Antibody Fv variants against translation initiation factor IF-3

Target, translation initiation factor IF-3 from Cbunavirus: MNRKTIRAKDVPALQCKTGFIVQRAEADYTIVIRKPNLGEEFQLVDADGKPVSFMSIETAARLLRHIPIRDMRLQML

Starting Fv (heavy chain HC and light chain LC, each numbered sequentially; untagged residues are the target's): VH: QVQLVQSGAEVKKPGASVKVSCKASGYTSSLSILHWVRQAPGQGLEWMGYIISQLGLIKYNEKFRGKATMTSDTSASTAYMELSSLRSDDTAVYYCARRDLEDPAKDYWGQGTTVTVSS VL: DIVMTQSPSTLSASVGDRVTITCKASQDISDYLAWYQQKPGKAPKLLISDATNLASGVPSRFSGSGSGTEFTLTISSLQPDDFATYFCQQDYNQKTTFGQGTKLEIK

This is the structural model for those sequences.
């Protein structure tokens, strides 16, 4: 089952409050955006529809600052 | 090693437009932020905006919204900045600069493109 | 916008001197600050990222310190090649800003 997806450029239109940095494996993180109030979750994807991935929490957080999203949460394995 | 090569100098009259290109070579798949920065003669550095083309994310300095248009052609590894309705105070050197998202110490600048706007 | 204020605006020093340039941010930017060197007619060159991280190929006489709102660039022993203008740059939020620059003149 496919989670809904979103590109970084479309995130501001969601009026979202929270970006989740989700660990998928060692040195493999992705970003999920949650809308406020029982909101849907969206997988952040690149222009090809592929989930963005990062080797570190710091890099994911750096991207979130540029979207921007300041409310960041971690989901570790 | 990444190299950024910009298009050549331009001389324009007020009211014209100009499109500066910035071509990357020598690298590679990592996400990066491509900034556009201008420097008027004898002045400091003024950030104009950035693009993260792989993510479709563009941010403008509000001073340049409506004046500058940043685009990219990912297949050609080339970014563009178009300036419209040029005025004499747009005379400056325009730089593109790429900073790697994973390693911000990896920072590369184009050689600069001089745009001269003279009446 | 986050305003970056450098001091001094101009600094004269002799070869061998220890030189310090200060950059103050109008709000807390953690350690998201870079230092650049620019020589006449050339593009800026990154010296320091994230307040303290020396960029590849930059001589070890350059060092950065600070966090929050106040940052310093230090050249431990000034060389003739260090004549340039120096800029700080914040990368804390989505709107990057530069300091106004410090021109380092060698006596």
């Amino acid at each position: 089952m496919n989670r809904k997806t979103i590109r970084a450029k479309d995130v501001p239109a969601l009026q979202c409050k929270t970006g989740f940095i989700v660990q998928r494996a060692e040195a493999d993180y992705t970003i999920v955006i949650r809308k406020p109030n029982l909101g849907e979750e969206f997988q952040l994807v690149d222009a090809d529809g592929k989930p963005v991935s990062f080797m570190s929490i710091e890099t994911a957080a750096r991207l979130l600052r540029h979207i921007p999203i300041r409310d960041m949460r971690l989901q570790m394995l | 090693q990444v190299q950024l090569v910009q298009s050549g100098a331009e001389v324009k009259k007020p009211g014209a437009s100009v499109k500066v290109s910035c071509k990357a070579s020598g690298y590679t798949s990592s996400l990066s932020i491509l900034h556009w920065v201008r420097q008027a003669p004898g002045q400091g550095l003024e950030w104009m905006g950035y693009i993260i083309s792989q993510l479709g994310l563009i941010k403008y300095n509000e001073k340049f919204r409506g004046k500058a248009t940043m685009t990219s052609d990912t297949s050609a590894s080339t970014a563009y900045m178009e300036l419209s309705s040029l005025r004499s105070d747009d005379t400056a050197v325009y730089y593109c600069a790429r900073r790697d998202l994973e390693d911000p110490a990896k920072d590369y600048w184009g050689q600069g493109t001089t745009v001269t706007v003279s009446s | 916008d986050i305003v970056m204020t450098q001091s001094p605006s101009t600094l004269s020093a002799s070869v061998g001197d220890r030189v310090t340039i200060t950059c103050k941010a109008s709000q807390d930017i953690s350690d998201y600050l870079a230092w650049y060197q620019q020589k006449p007619g050339k593009a800026p060159k990154l010296l320091i990222s994230d307040a303290t991280n020396l960029a590849s190929g930059v001589p070890s006489r350059f060092s950065g310190s600070g966090s929050g709102t106040e940052f310093t660039l230090t050249i431990s022993s000034l060389q003739p090649d260090d004549f340039a203008t120096y800029f700080c740059q914040q990368d804390y939020n989505q709107k990057t800003t530069f300091g106004q620059g410090t021109k380092l003149e060698i006596k």

All structures and outcomes described here were predicted, and none was measured.

Variant 1 had valine in place of HC Ile52, tryptophan in place of LC Asp91 and isoleucine in place of LC Tyr92. HC Ile52 had grazed the target's Leu63, both LC backbones had hydrogen-bonded to Arg65, and the tyrosine had also engaged Arg70. The changes were predicted to be deleterious. Tryptophan reached Arg62 and His66, but that apparently did not offset losing Arg70 and a hydrogen bond from HC Tyr50 to His66.

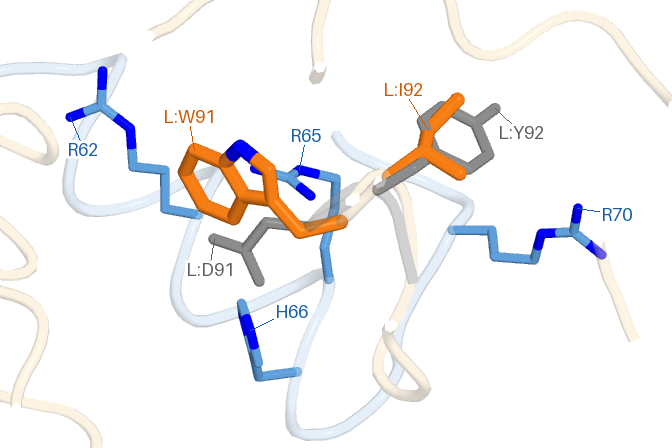
Tryptophan in place of LC Asp91 and isoleucine in place of LC Tyr92 (old side chains gray, new orange), with target Arg62, Arg65, His66 and Arg70 (blue). Only one of the repeated predictions is pictured each time, with dashes for its possible hydrogen bonds; the description keeps to bonds found in a majority of the models.

Variant 2 carried arginine in place of HC Gly56, glycine in place of HC Leu101 and phenylalanine in place of LC Tyr92. The originals had, respectively, skirted Arg7 and Lys9, nestled among Thr59, Arg62 and Leu63, and engaged Arg65 and Arg70. The modelled interface deteriorated. The new arginine met Ala47, but the pose shifted and brought HC Arg99 near the likewise positive Arg62, perhaps for want of the leucine's bulk.

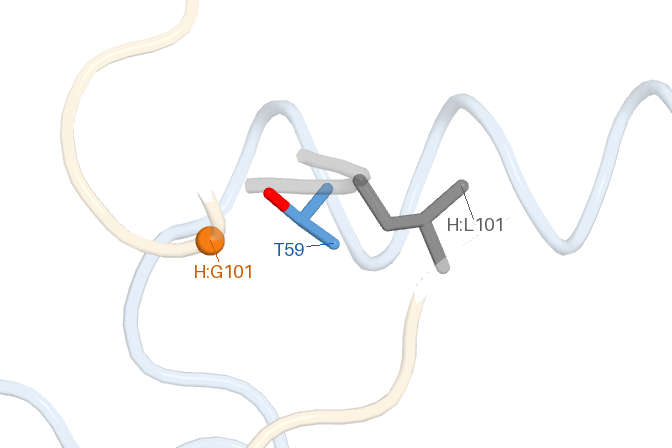
Glycine in place of HC Leu101 beside target Thr59, with the old binder superposed on the new pose.

Variant 3 put leucine in place of HC Lys59, aspartate in place of HC Leu101 and tyrosine in place of LC Gln94. The lysine had hydrogen-bonded to Ile67's backbone, HC Leu101 had covered the helical patch of Thr59, Arg62 and Leu63, and the glutamine had touched His66 and Pro68. A large loss was predicted. No reliable pose emerged, so the cost of burying a charge beside Leu63 was only a possible explanation.

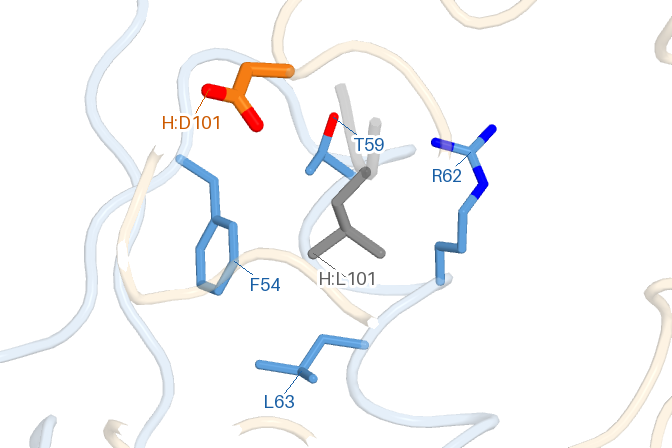
Aspartate in place of HC Leu101, superposed on the earlier pose, with target Phe54, Thr59, Arg62 and Leu63.

Variant 4 had valine in place of HC Leu101, lysine in place of LC Tyr32 and isoleucine in place of LC Tyr92. The leucine had covered the helical patch, and the tyrosines had lain against Arg65 and Arg70, respectively. The set was predicted to be strongly deleterious. The complex could not be modelled with confidence, though lysine might be expected to repel Arg65.

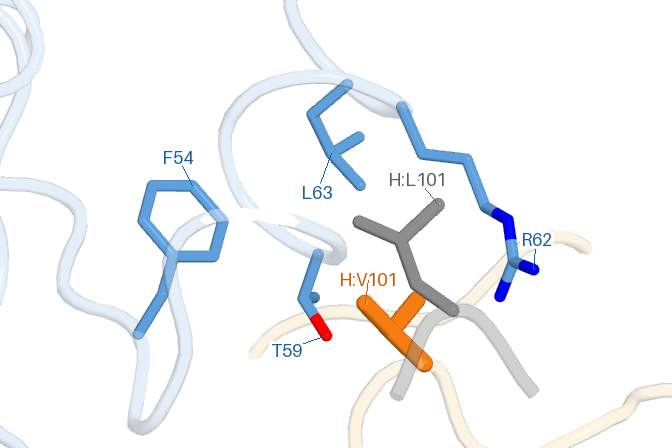
Valine in place of HC Leu101, with target Phe54, Thr59, Arg62 and Leu63.

Variant 5 introduced tyrosine in place of HC Gly56, which had skirted Arg7 and Lys9, and glycine in place of LC Asn93, which had grazed His66 and Arg70. The modelled interface improved, and this variant succeeded the starting design as the incumbent. The tyrosine lay against Arg7, Lys9 and Ala47, probably supplying surface that glycine lacked, although neither change was tested alone.

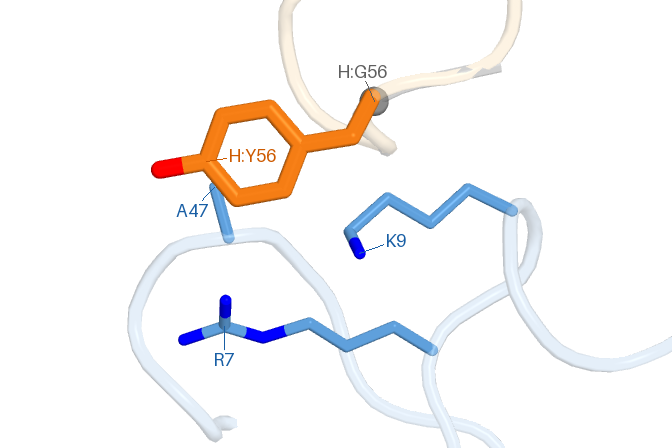
Tyrosine in place of HC Gly56, with target Arg7, Lys9 and Ala47.

Variant 6 put isoleucine in place of HC Leu101, on the helical patch, and proline in place of HC Glu102, which had hydrogen-bonded to Thr59 and the Met55 backbone. The result was a predicted loss. Isoleucine only brushed the helix, perhaps because it branches nearer the backbone, while proline touched Thr59 without either hydrogen bond.

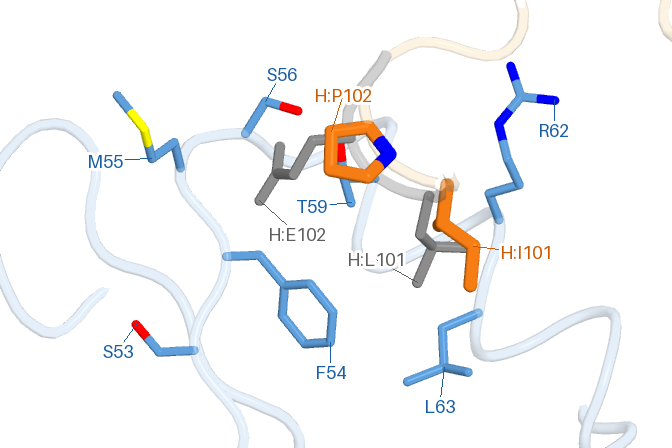
Isoleucine in place of HC Leu101 and proline in place of HC Glu102, with target Met55, Thr59, Arg62 and Leu63.

Variant 7 carried valine in place of HC Lys59, which had bonded to Ile67's backbone, and tryptophan in place of LC Tyr32, which had flanked Arg65. The pair was predicted to be deleterious. Tryptophan kept Arg65, but valine made no lasting contact, which may have outweighed new hydrogen bonds from LC Gln94 to the target backbone.

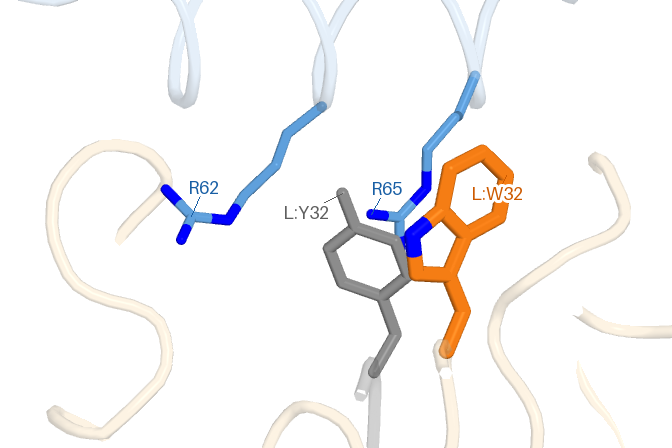
Tryptophan in place of LC Tyr32, with target Arg62 and Arg65.

Variant 8 had valine in place of HC Tyr56, glutamine in place of HC Leu101 and aspartate in place of HC Glu102. The tyrosine had touched Arg7, Lys9 and Ala47, the leucine the helical patch, and the glutamate Met55 and Thr59. The modelled interface deteriorated sharply. Contact thinned at all three sites and around His66 and Ile67, suggesting that shorter or more polar side chains fitted poorly.

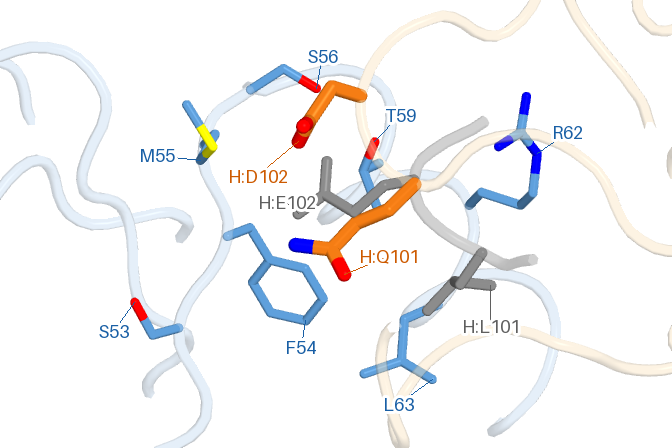
Glutamine in place of HC Leu101 and aspartate in place of HC Glu102, with target Met55, Thr59, Arg62 and Leu63.

Variant 9 introduced aspartate in place of HC Leu101, on the helical patch, and glutamate in place of LC Tyr32, beside Arg65. The predicted loss was large. No dependable pose was found; presumably, offering acids to the target's arginines could not replace nonpolar packing.

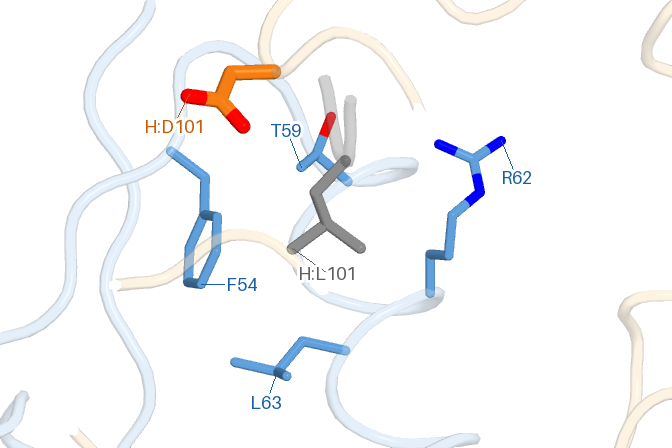
Aspartate in place of HC Leu101, overlaid on the earlier pose, with target Phe54, Thr59, Arg62 and Leu63.

Variant 10 put tyrosine in place of HC Leu57, tryptophan in place of HC Pro104 and tryptophan in place of LC Tyr32. The originals had touched His66, Arg62 and Arg65, respectively. The set was predicted to be beneficial and became the incumbent. Tyrosine met Ala8, Lys9 and Ile67 and took over the Ile67 backbone bond from HC Lys59. The HC tryptophan spanned Arg62 and His66, and the LC one Arg65 and Arg70. Broad rings probably suited these flat target side chains.

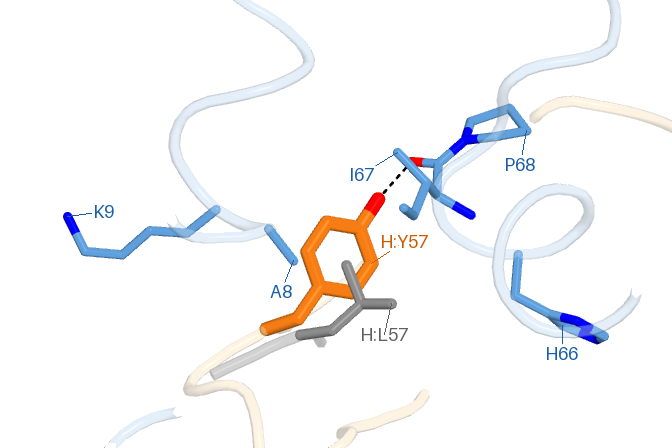
Tyrosine in place of HC Leu57, with target Ala8, Lys9, His66 and Ile67.

Variant 11 had proline in place of HC Ser29, leucine in place of HC Tyr57 and proline in place of HC Glu102. The serine had lacked a stable partner, the tyrosine had engaged Ala8, Lys9 and Ile67, and the glutamate had by now only rested against Thr59. A predicted loss followed. The new leucine retained just Ala8, and HC Leu101 left Leu63, both plausible costs.

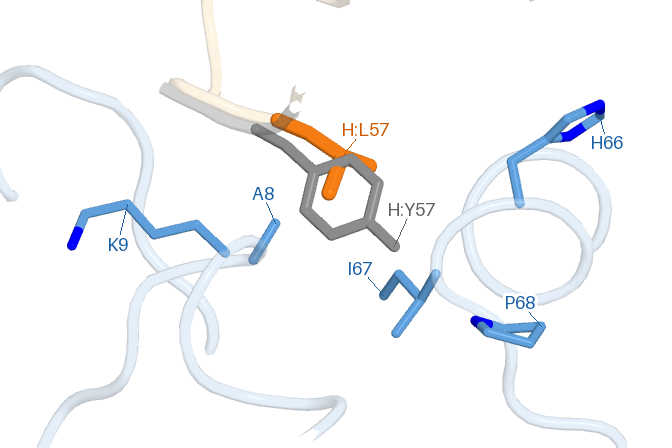
Leucine in place of HC Tyr57, with target Ala8, Lys9 and Ile67.

Variant 12 carried isoleucine in place of HC Leu101, proline in place of HC Glu102 and proline in place of HC Trp104. Together the originals had covered Thr59, Arg62, Leu63 and His66. The modelled interface deteriorated. The replacements reached only Thr59 and Arg62, so poorer coverage of the helix was the likely cause.

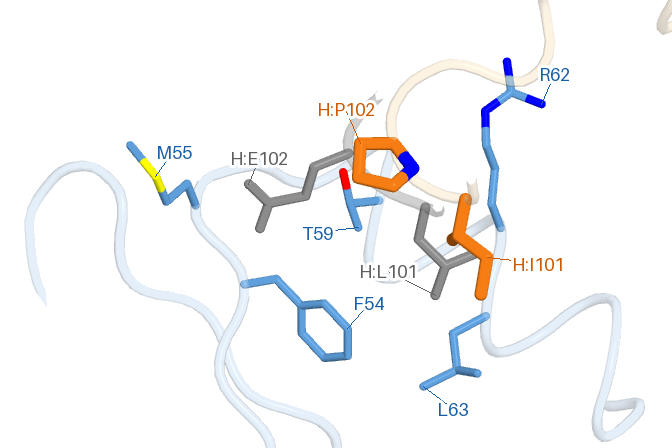
Isoleucine in place of HC Leu101 and proline in place of HC Glu102, with target Thr59, Arg62 and Leu63.

Variant 13 introduced leucine in place of HC Tyr57, tyrosine in place of LC Trp32 and arginine in place of LC Gly93. HC Tyr57 had engaged Ala8, Lys9 and Ile67, the tryptophan had spanned Arg65 and Arg70, and the glycine had grazed Arg70. The combination was predicted to be deleterious. Arginine bonded to Ile69's backbone and nearby LC backbone groups to Arg65, seemingly too little to repay the lost aromatic contact.

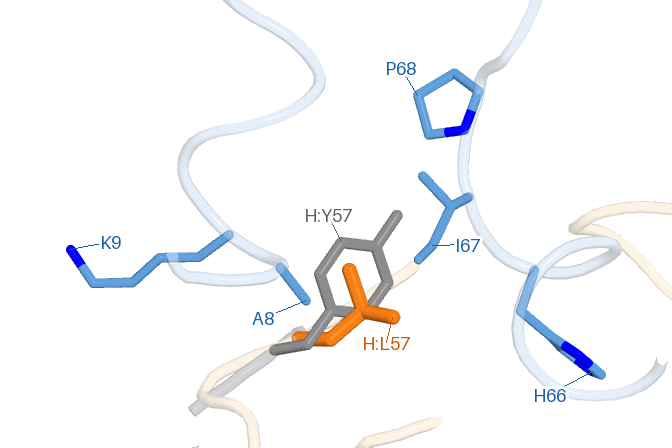
Leucine in place of HC Tyr57, with target Ala8, Lys9, His66 and Ile67.

Variant 14 put valine in place of HC Ile52 and isoleucine in place of HC Ser53, which had brushed Leu63 and Ala47, respectively. The pair was predicted to be roughly neutral, and the incumbent stayed. Valine still grazed Leu63 and isoleucine found no lasting partner, consistent with both positions being peripheral.

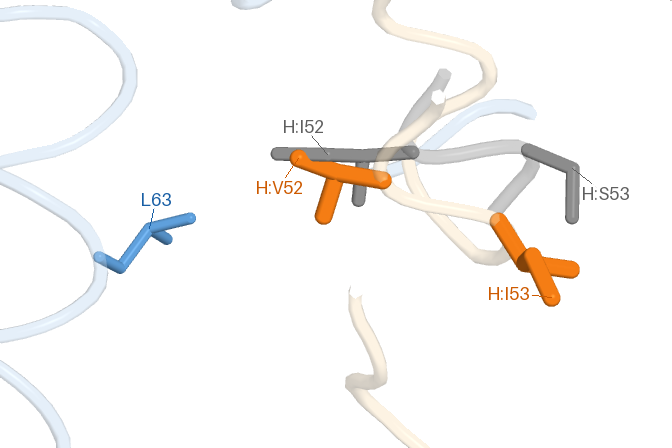
Valine in place of HC Ile52 and isoleucine in place of HC Ser53, with target Leu63.

Variant 15 had proline in place of HC Trp104, which had spanned Arg62 and His66, and aspartate in place of LC Trp32, which had spanned Arg65 and Arg70. The outcome was a predicted loss. Proline kept only Arg62, and aspartate formed a salt bridge with Arg65, apparently worth less than the two rings.

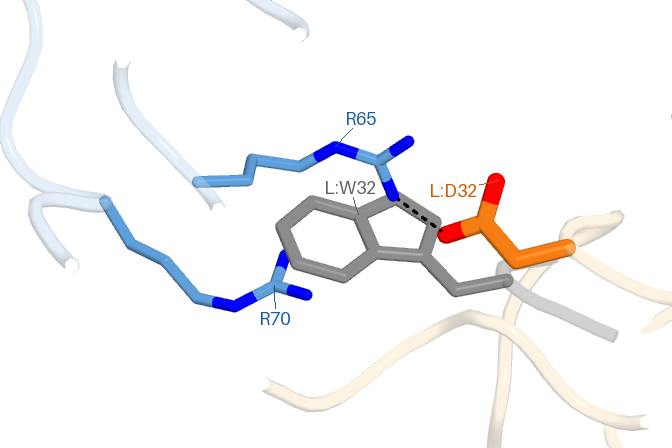
Aspartate in place of LC Trp32, with target Arg65 and Arg70.

Variant 16 altered the same arginine-facing pair, with threonine in place of HC Trp104 and aspartate in place of LC Trp32. Again the modelled interface deteriorated. The salt bridge recurred, threonine touched only Arg62, and HC Leu101 lost Leu63. This pointed to the missing rings more than to any peculiarity of proline.

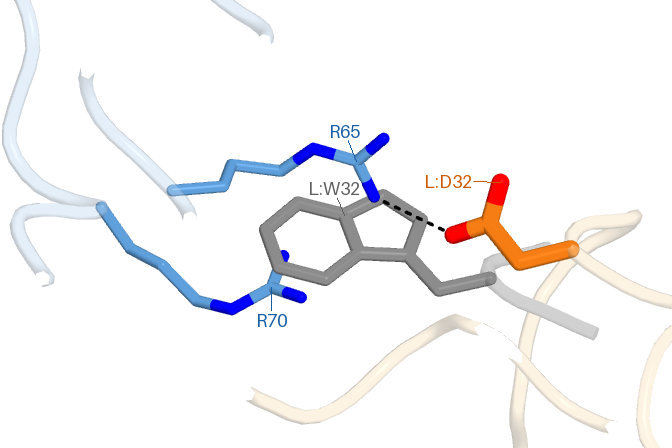
Aspartate in place of LC Trp32, beside target Arg65 and Arg70.

Variant 17 carried lysine in place of HC Ser53, proline in place of HC Glu102 and glycine in place of LC Lys95. The serine had grazed Ala47, the glutamate had rested against Thr59, and LC Lys95 had lacked a stable partner. A predicted gain made this the incumbent. The contacts were unchanged and did not explain it. Proline may have stiffened its loop, although it had also appeared in variants 6, 11 and 12, all predicted losses.

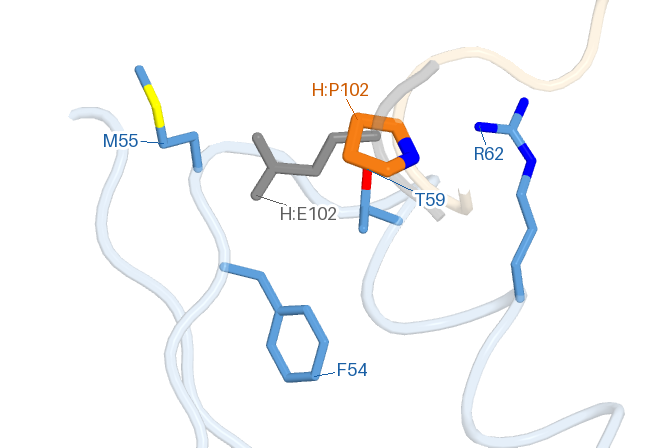
Proline in place of HC Glu102, with target Phe54, Met55, Thr59 and Arg62.

Variant 18 put serine in place of HC Lys53, glutamate in place of HC Pro102 and proline in place of HC Trp104. The outgoing residues had, respectively, grazed Ala47, touched Thr59, and spanned Arg62 and His66. The changes were predicted to be strongly deleterious. Glutamate hydrogen-bonded to Thr59, but proline missed His66; losing the ring and loosening the loop may both have contributed.

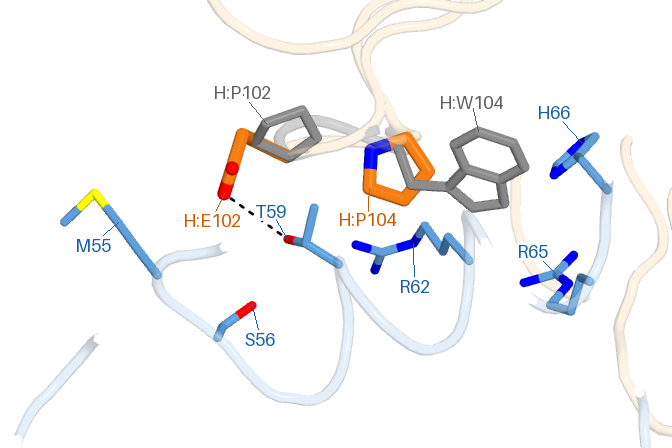
Glutamate in place of HC Pro102 and proline in place of HC Trp104, with target Thr59, Arg62 and His66.

The best design, a large predicted gain over the start, was variant 17, which retained the changes of variants 5 and 10: VH: QVQLVQSGAEVKKPGASVKVSCKASGYTSSLSILHWVRQAPGQGLEWMGYIIKQLYYIKYNEKFRGKATMTSDTSASTAYMELSSLRSDDTAVYYCARRDLPDWAKDYWGQGTTVTVSS VL: DIVMTQSPSTLSASVGDRVTITCKASQDISDWLAWYQQKPGKAPKLLISDATNLASGVPSRFSGSGSGTEFTLTISSLQPDDFATYFCQQDYGQGTTFGQGTKLEIK

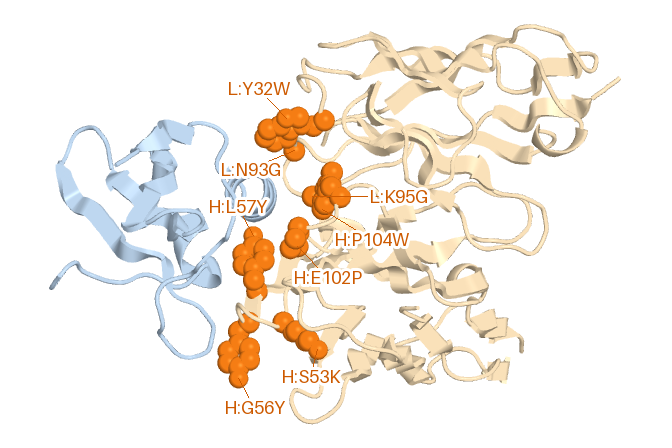
The final complex, target pale blue and binder pale orange, with side chains that differ from the start as orange spheres.

The predictions favored broad aromatic and nonpolar coverage of the target's basic surface. That meant leucine at HC 101 against Arg62 and Leu63, tryptophan at HC 104 across Arg62 and His66, and tryptophan at LC 32 against Arg65. Tyrosines at HC 56 and HC 57 extended the interface to Ala47, Ala8, Lys9 and Ile67, and proline at HC 102 suited this setting. Among the unchanged residues, HC Leu31 met Phe54, HC Tyr50 held His66, LC Tyr92 held Arg70, and LC Asp50 and LC Asp91 formed salt bridges with Arg65.

The predictions disfavored every variant that replaced HC Leu101, and those that traded the interface rings for smaller or charged side chains, even when a salt bridge resulted. Because the changes always came in groups, these preferences at individual positions remained inferences.